# Substitutions in a nanobody against YlqD

The target is the YlqD protein from Bacillaceae.

Target sequence: MPLVRRDEMKFIKKYEVKQILTENSKRLLEESIGQEKRTVLKEIEQLEFERRRLQKQRPDRKEWINKRFESELNNREEKLSYIEFRLTQLQQLPIGSEIAEGEVEAIHEADAGDRWDDLHKKGKILIKDGIIQSIL

Starting nanobody, numbered sequentially along its chain: EVQLVESGGGLVQAGGSLGLSCSASGLFFLLNDMGWYRQAPGKQREFVARIKADGSTEYADTVKGRFTISRDNAKNTVYLQMNSLKPEDTAVYYCSSDFLGLEQYWGQGTLVTVSS

Modelled complex:
């Protein structure tokens, strides 16, 4: 009368997700990165406008205001540099390249006798134009 | 100049629903935390809900589960959906905007009356 709870021995397995680059997915990725860039540029525009307005209202605090806004602007400049780097790298990749898309987690069942490496090793999901090609 | 204009207030029966909106005039809405406050007659203004620039939300305990705040940055508009309204929700509702803790703006308010 063994109470084996195999269906309740569930683990989290991590999968890296990679996308096969096609003409269509390259265009879509370029558009997505472009939208990220436009958003950051609008944030920079708001920061510059508000800095000048606040400095006009508080000329006695001008240097403090500059330091406060420089921190925010530097953060956006770093984001913008990374966005430009990503776009440049994407534009140079040949069609058929595998691009890191992220990670997902899935529930996997395992019990005694299974290989630890099969559970512990990160899996791989390969996607092409929105369609899963393989799950290893 | 940033101006906040609330709309959607009115008279509603207890248990009913009402949607408020707040339109921000001005070009720069992306970095602002937006919120709703209310003031009943004879009481101090109290916090109702906040939606930060990153989309995260916060609610007063008295409205959790009944009110939902949302924002549409393309329209420069913040919304407050109020469900299961009670007479104690009767107040003037004010839209607020906060830029990095440095500048705060208020609307003129819109009256919500919940009848029993």
């Amino acid at each position: 009368m063994p109470l084996v709870r195999r269906d309740e021995m569930k683990f989290i397995k991590k999968y890296e997700v990679k996308q096969i680059l096609t003409e269509n997915s390259k265009r879509l990725l370029e558009e997505s990165i472009g939208q990220e860039k436009r958003t950051v540029l609008k944030e920079i525009e708001q920061l510059e406008f508000e800095r000048r307005r606040l400095q006009k209202q508080r000329p006695d605090r001008k240097e403090w205001i500059n330091k406060r806004f420089e921190s925010e602007l530097n953060n956006r400049e770093e984001k913008l540099s990374y966005i430009e780097f990503r776009l440049t790298q994407l534009q140079q990749l040949p069609i058929g390249s595998e691009i890191a898309e992220g990670e997902v987690e899935a529930i996997h069942e395992a019990d005694a006798g299974d290989r630890w490496d099969d559970l512990h090793k990160k899996g791989k999901i390969l996607i092409k134009d929105g369609i899963i090609q393989s799950i290893l | 100049e940033v101006q906040l204009v609330e709309s959607g207030g009115g008279l509603v029966q207890a248990g009913g629903s009402l949607g408020l909106s707040c339109s921000a005039s001005g070009l720069f809405f992306l970095l602002n935390d937006m919120g709703w406050y209310r003031q009943a007659p004879g009481k101090q203004r109290e916090f109702v809900a906040r939606i930060k620039a990153d989309g995260s939300t916060e609610y007063a305990d008295t409205v959790k589960g009944r009110f939902t705040i949302s924002r549409d940055n393309a329209k420069n508009t913040v919304y407050l959906q109020m469900n299961s309204l009670k007479p104690e929700d009767t107040a003037v509702y004010y839209c607020s905007s906060d830029f990095l803790g440095l500048e705060q703006y208020w609307g003129q308010g819109t009256l919500v009356t919940v009848s029993s």

All structures here are computed rather than measured, so every effect on binding should be read as a prediction.

## Mutant 1: L31->I

The substitution L31->I, in the nanobody's first binding loop (CDR1), leaves predicted affinity essentially unchanged. Isoleucine matches leucine in size and hydrophobicity but branches closer to the backbone. Neither version can be placed reliably on the target, so there are no dependable contacts to compare. The starting design remains the parent, the best design so far and the one from which the next mutant is made.

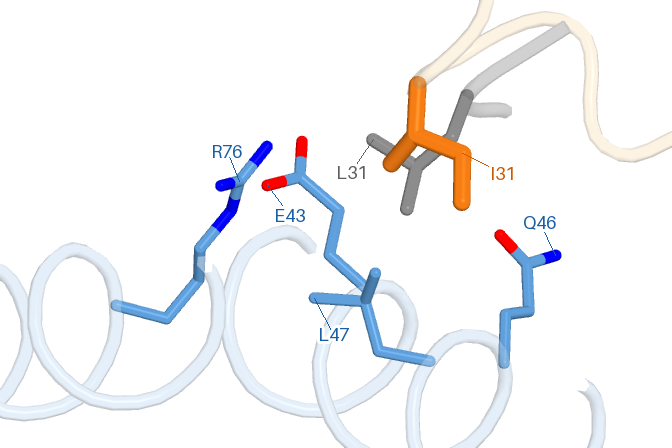
L31->I is shown with the old side chain in gray, the new one in orange, and target residues E43, Q46, L47 and R76 in blue. These views use one predicted model apiece and draw its polar contacts as dashes; the text follows the consensus of the predictions, so the two can differ.

## Mutant 2: F28->Y and F99->P

With F28->Y in CDR1 and F99->P in CDR3, predicted binding is weaker. Tyrosine adds a hydroxyl to the ring at 28, while proline removes the aromatic ring at 99 and constrains the backbone. Either could be responsible, and the binding geometry is too uncertain to say which. Neither is kept.

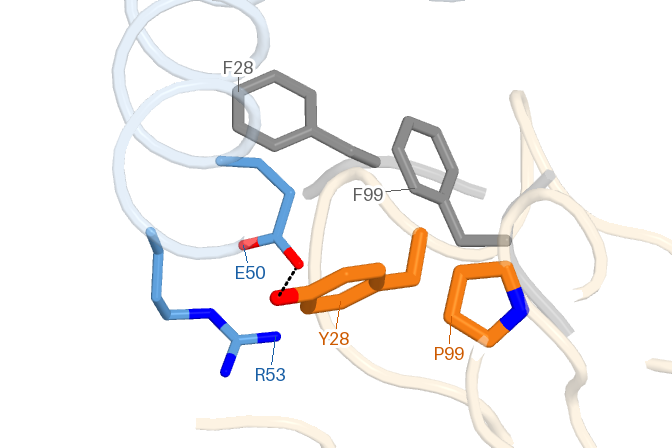
F28->Y and F99->P appear with target E50 and R53, with the parent overlaid on the mutant's pose.

## Mutant 3: F29->S and L31->P

Predicted affinity falls when CDR1 takes F29->S and L31->P. The loop loses hydrophobic surface and, at the proline, a backbone hydrogen-bond donor. These are plausible costs, though without a dependable pose they cannot be tied to any target residue. The parent stays the same.

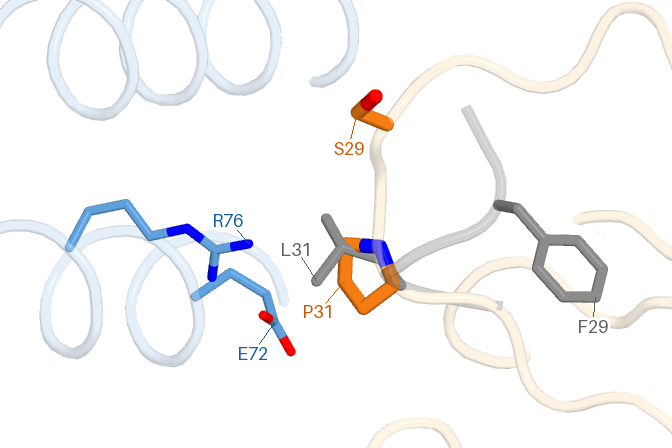
F29->S and L31->P are overlaid in the mutant's pose, with target E72 and R76.

## Mutant 4: F28->W, F99->Y and L100->A

Combining F28->W in CDR1 with F99->Y and L100->A in CDR3 weakens predicted binding. Both aromatic side chains grow and gain a hydrogen-bond donor, while position 100 shrinks to a methyl group. The nanobody's placement is still unresolved, so contacts offer no explanation, and the set is dropped.

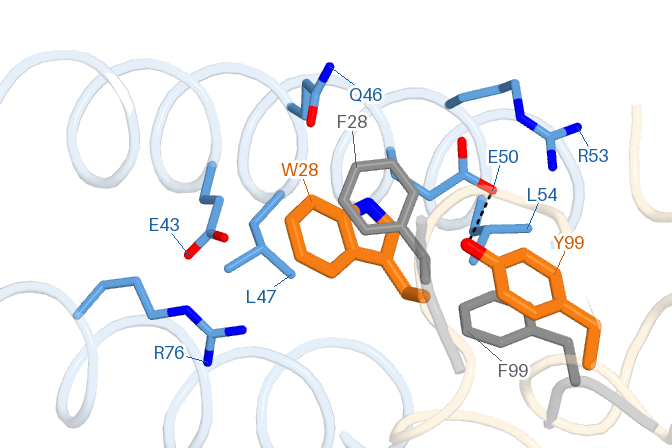
An overlay shows F28->W and F99->Y with target E43, Q46, L47, E50, R53, L54 and R76.

## Mutant 5: L100->N, E103->Q and Y105->N

The CDR3 substitutions L100->N, E103->Q and Y105->N lower predicted affinity. Neutral, polar amides replace a hydrophobic side chain, a negative charge and an aromatic ring. The loop may need some of that lost chemistry, but no reliable structure shows which part. The starting design is still the parent.

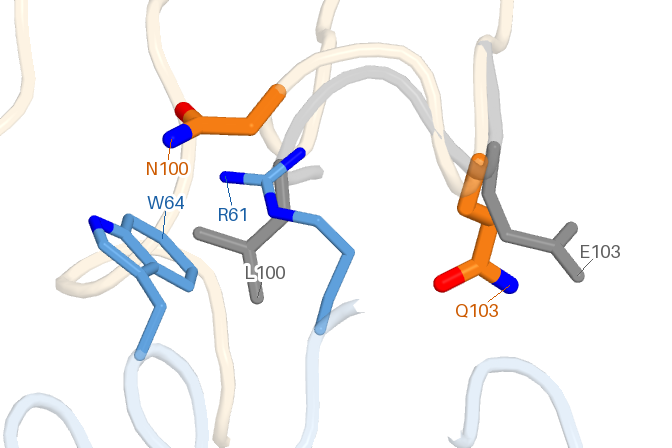
L100->N and E103->Q are overlaid in the mutant's pose, with target R61 and W64.

## Mutant 6: L100->F and Y105->W

With L100->F and Y105->W, predicted binding is about as strong as the parent's. Both CDR3 positions gain bulk while staying largely hydrophobic. The contrast with the previous mutant hints that the loop tolerates large rings better than amides, although that mutant also alters E103. The pose remains uncertain, and the pair is not carried forward.

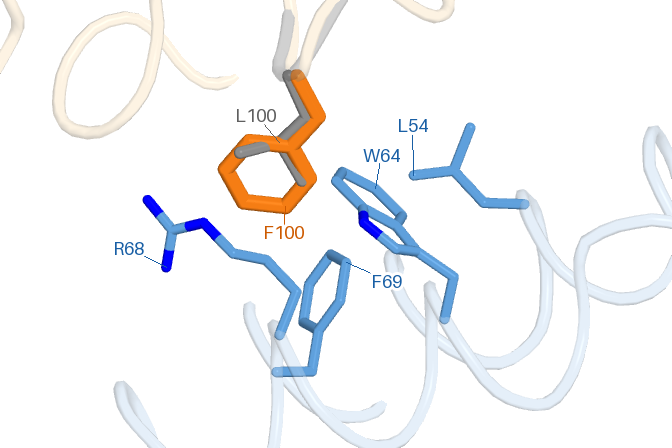
An overlay shows L100->F with target L54, W64, R68 and F69.

## Mutant 7: E103->W

On its own, E103->W makes predicted affinity fall. This CDR3 position trades a flexible, negatively charged side chain for a bulky neutral ring. Lost charge or added bulk could account for the result, and no trustworthy pose is available to separate them. The glutamate stays.

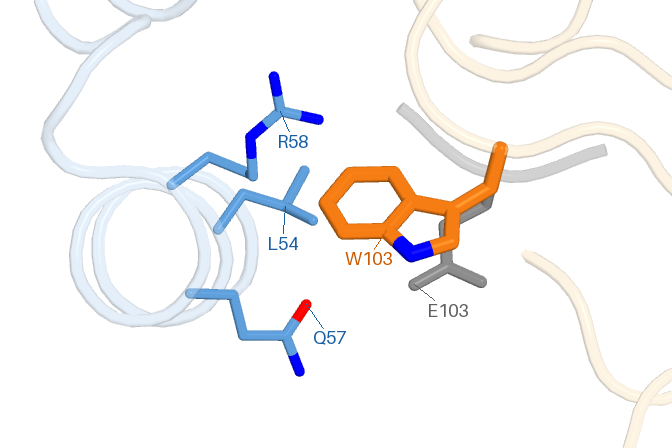
E103->W is overlaid in the mutant's pose, with target L54, Q57 and R58.

## Mutant 8: A53->S

Predicted affinity rises with A53->S in CDR2, and this mutant becomes the parent. The nanobody now adopts a pose reliable enough to interpret, yet its S53 makes no consistent contact with the target. The added hydroxyl might influence loop shape, but direct contacts do not explain the gain.

In this pose, the nanobody lies on a helical part of YlqD. From CDR1, F28 rests against target L47, L30 against target E43, and L31 against target E72. From CDR3, F99 meets target E50 and L54, and E103 forms a salt bridge with target R53. That bridge suggests, in hindsight, why both mutants that remove the charge at 103 lose predicted affinity.

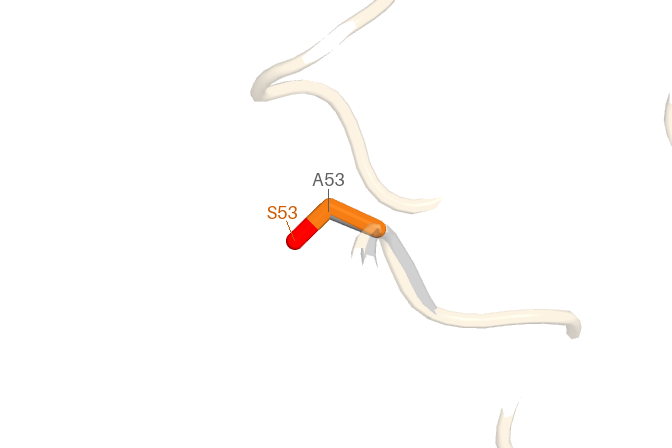
A53->S is overlaid in the mutant's pose, with no target residue near enough to draw.

## Mutant 9: L27->N

L27->N in CDR1 gives weaker predicted binding. The parent's L27 has no lasting contact with the target, yet a polar amide in its place leaves the whole pose uncertain. Perhaps the leucine supports the loop's shape, as a residue can matter without touching the target. L27 is retained.

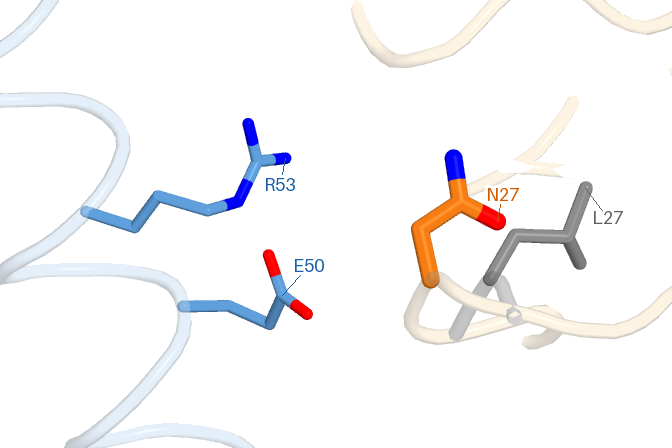
L27->N is shown with target E50 and R53.

## Mutant 10: L27->F and L30->V

Pairing L27->F with L30->V lowers predicted affinity. In the parent, L30 lies against target E43 while L27 has no regular partner, and the mutant has no well-defined placement. The shorter valine may reach the target less well, or the ring at 27 may disturb CDR1. Both substitutions are discarded.

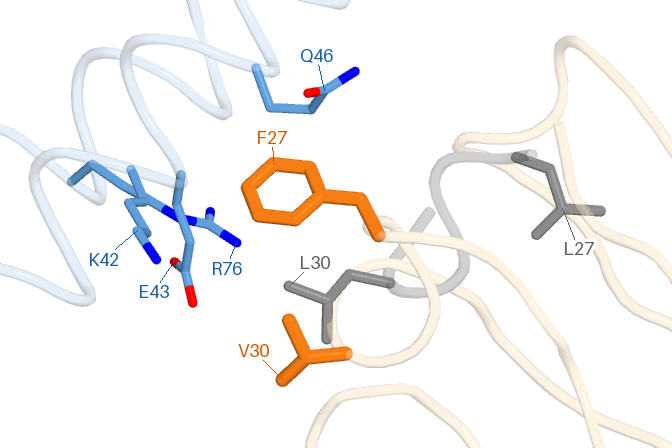
L27->F and L30->V are shown with target K42, E43, Q46 and R76.

## Mutant 11: L100->I and L102->F

Predicted affinity falls sharply with L100->I and L102->F in CDR3. The parent's L100 nestles against target W64, R68 and F69, and its L102 against target R61 and I65. Such a surface suits leucine, because even arginine offers a nonpolar stalk beneath its charged tip.

The mutant stays hydrophobic but loses its reliable pose, which suggests that shape also matters. Earlier branching at 100, a rigid ring at 102, or the combination could spoil the fit. Both leucines stay.

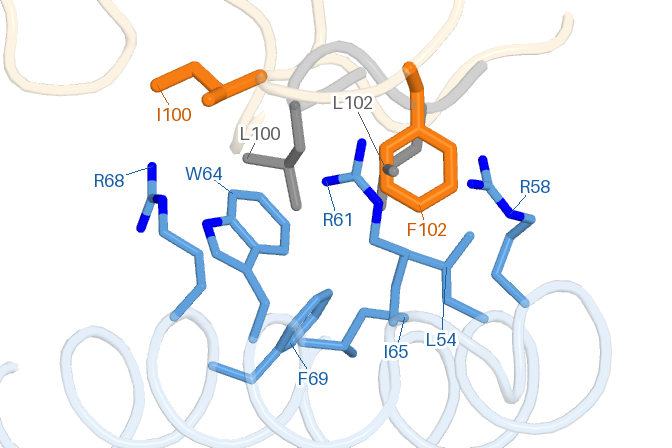
L100->I and L102->F are shown with target L54, R58, R61, W64, I65, R68 and F69.

## Mutant 12: L31->V and L102->W

Together, L31->V and L102->W make little difference to predicted affinity. The nanobody shifts, and position 31 leaves target E72 to lie against F69 and form a backbone hydrogen bond with R68. W102 keeps the leucine's contacts with target R61 and I65 and adds W64, so a large ring can fit here, at least in this pose.

Elsewhere, L30 gains contact with target Q46 and L47, and S53 hydrogen-bonds to target R68. In exchange, F99 leaves target E50, L100 leaves target F69, and E103 loses its salt bridge to target R53. Gains and losses appear to cancel, and the parent is unchanged.

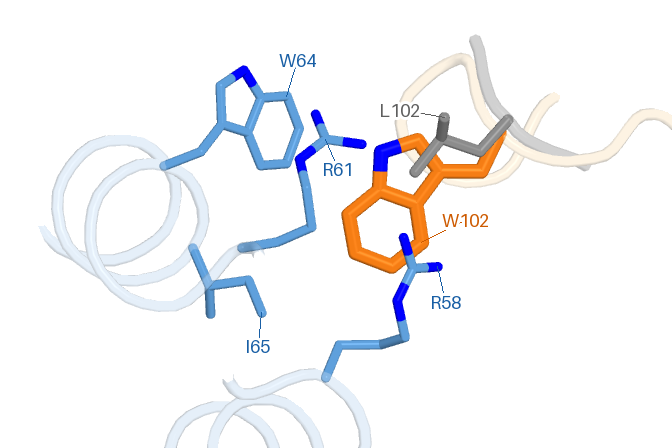
An overlay shows L102->W with target R58, R61, W64 and I65.

## Mutant 13: L30->G, L31->I and F99->L

Predicted binding is stronger with L30->G, L31->I and F99->L, and all three pass into the new parent. Where L30 rests on target E43, glycine only grazes E43 and R76. Position 31 moves from target E72 to E43, Q46 and L47, where isoleucine can cover a leucine and the carbon portions of its polar neighbors. L99 keeps the phenylalanine's contact with target E50 but not with L54.

Meanwhile, F28 trades target L47 for K42 and E43. L100 loses target W64 but gains a backbone hydrogen bond to R68, and E103 moves off target L54. Since L31->I alone is neutral in the starting design, it may need the flexibility of G30 or the smaller residue at 99 to be useful, but no single substitution can be credited.

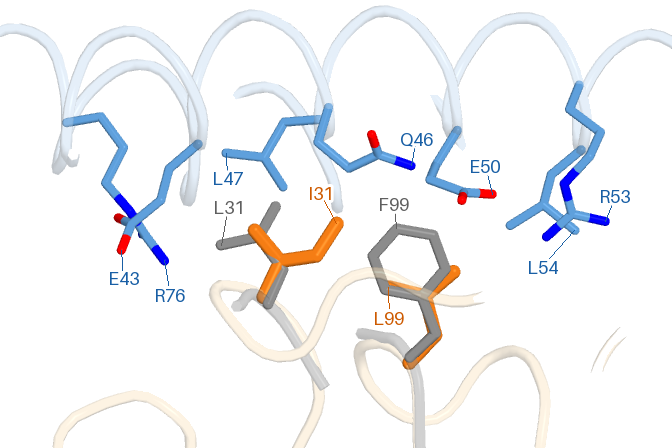
L31->I and F99->L are overlaid in the mutant's pose, with target E43, Q46, L47, E50, R53, L54 and R76.

## Mutant 14: L99->H

With L99->H in CDR3, predicted affinity falls. Leucine simply leans on target E50, whereas histidine hydrogen-bonds to it and touches L54. The pose also moves: F28 loses target K42, E43 and Q46, while L27 settles onto target E43, Q46 and L47. The new hydrogen bond apparently does not repay the rearrangement, or the cost of taking polar groups out of water. L99 is kept.

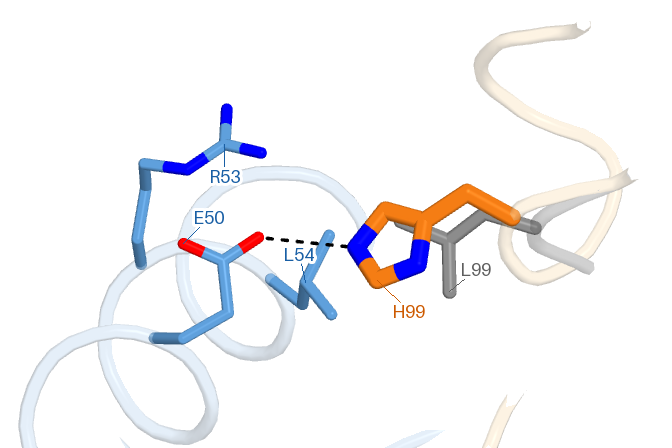
An overlay shows L99->H with target E50, R53 and L54.

## Mutant 15: N32->R and D33->S

The CDR1 pair N32->R and D33->S raises predicted affinity, making this mutant the parent. Neither original residue contacts the target consistently, and nor does S33. R32 even sits near target R53, a pairing of positive charges that would normally repel.

Local contacts therefore do not explain the gain. One possibility is indirect, since F28 moves from target K42 and E43 to F49 and E50, giving its ring an aromatic partner. The substitutions also make the loop more positive, which may suit a helix bearing target E43 and E50.

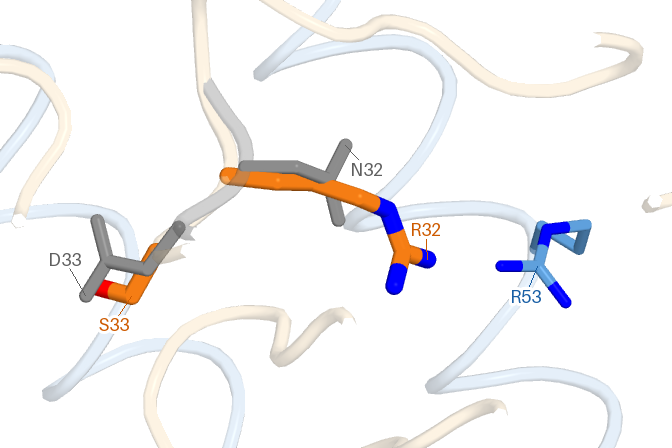
N32->R and D33->S are shown with target R53.

## Mutant 16: F28->W, S53->Y and L99->I

Predicted binding is much weaker with F28->W, S53->Y and L99->I. The parent's F28 lies on target Q46, F49 and E50, but the larger tryptophan sits at K42, E43 and Q46, giving up the aromatic partner. Y53 presses against target R76, where serine only brushes E72 and R76. I99 touches target E50 and F69, just as L99 does.

R32 gains a salt bridge to target E50, evidently without offsetting the loss. The displaced ring at 28 is a reasonable suspect, though it is not tested alone. None of these substitutions is kept.

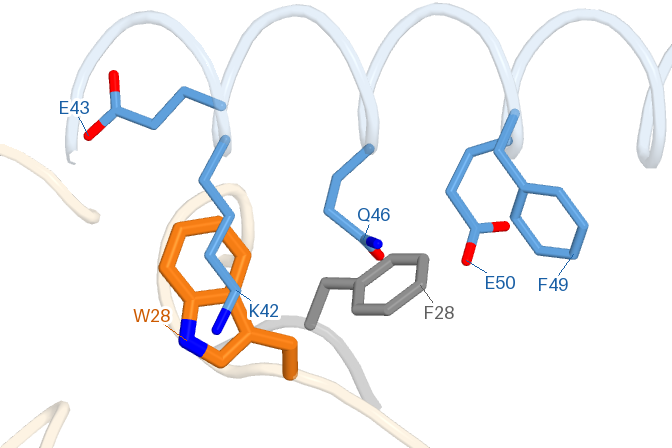
F28->W is shown with target K42, E43, Q46, F49 and E50.

## Mutant 17: F28->W and S53->R

Predicted affinity falls when F28->W accompanies S53->R. Tryptophan again leaves target F49 and E50 for K42 and E43 while keeping Q46, and R32 again forms a salt bridge with target E50. The nanobody's new R53 turns the serine's glancing contacts into a salt bridge with target E72, but also brings a positive charge close to target R76.

The recurring loss of target F49 supports the idea that phenylalanine fits better at 28, although repulsion at the nanobody's position 53 may contribute. The parent stands.

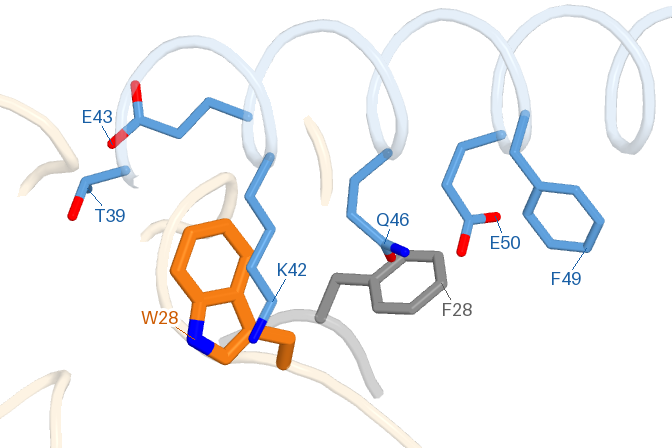
F28->W is shown with target T39, K42, E43, Q46, F49 and E50.

## The final design and what YlqD wants from a binder

The best design is mutant 15, which carries L30->G, L31->I, N32->R, D33->S, A53->S and F99->L. Its predicted binding is far stronger than the starting design's, though confidence in the modeled interface is only moderate.

Final sequence: EVQLVESGGGLVQAGGSLGLSCSASGLFFGIRSMGWYRQAPGKQREFVARIKSDGSTEYADTVKGRFTISRDNAKNTVYLQMNSLKPEDTAVYYCSSDLLGLEQYWGQGTLVTVSS

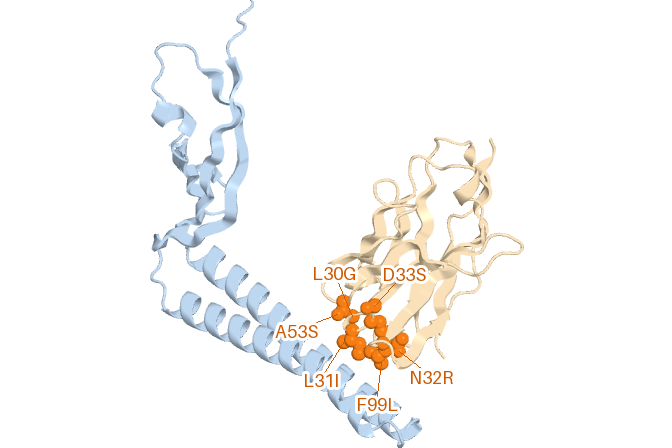
The final complex shows the target in pale blue, the nanobody in pale orange, and side chains that differ from the start as orange spheres.

The predictions favor hydrophobic side chains from CDR1 and CDR3 laid along the target's helices. In CDR1, that means phenylalanine at 28 against target Q46, F49 and E50, and isoleucine at 31 against target E43, Q46 and L47. In CDR3, it means leucines: L99 on target E50 and F69, L100 on target R68, F69 and E72, and L102 on target L54, I65, R68 and F69. L100 adds a backbone hydrogen bond to target R68, and glutamate at 103 pairs with target R53 despite lying near target E50.

Around this core, the predictions favor leucine at 27 and serine at 53, along with G30, R32 and S33, whose individual effects are not isolated. They disfavor asparagine at 27, histidine at 99 and tryptophan at 103, as well as the tested combinations containing tryptophan at 28, loop prolines, or I100 with F102. An added hydrogen bond or salt bridge deserves caution when existing packing is lost along with it.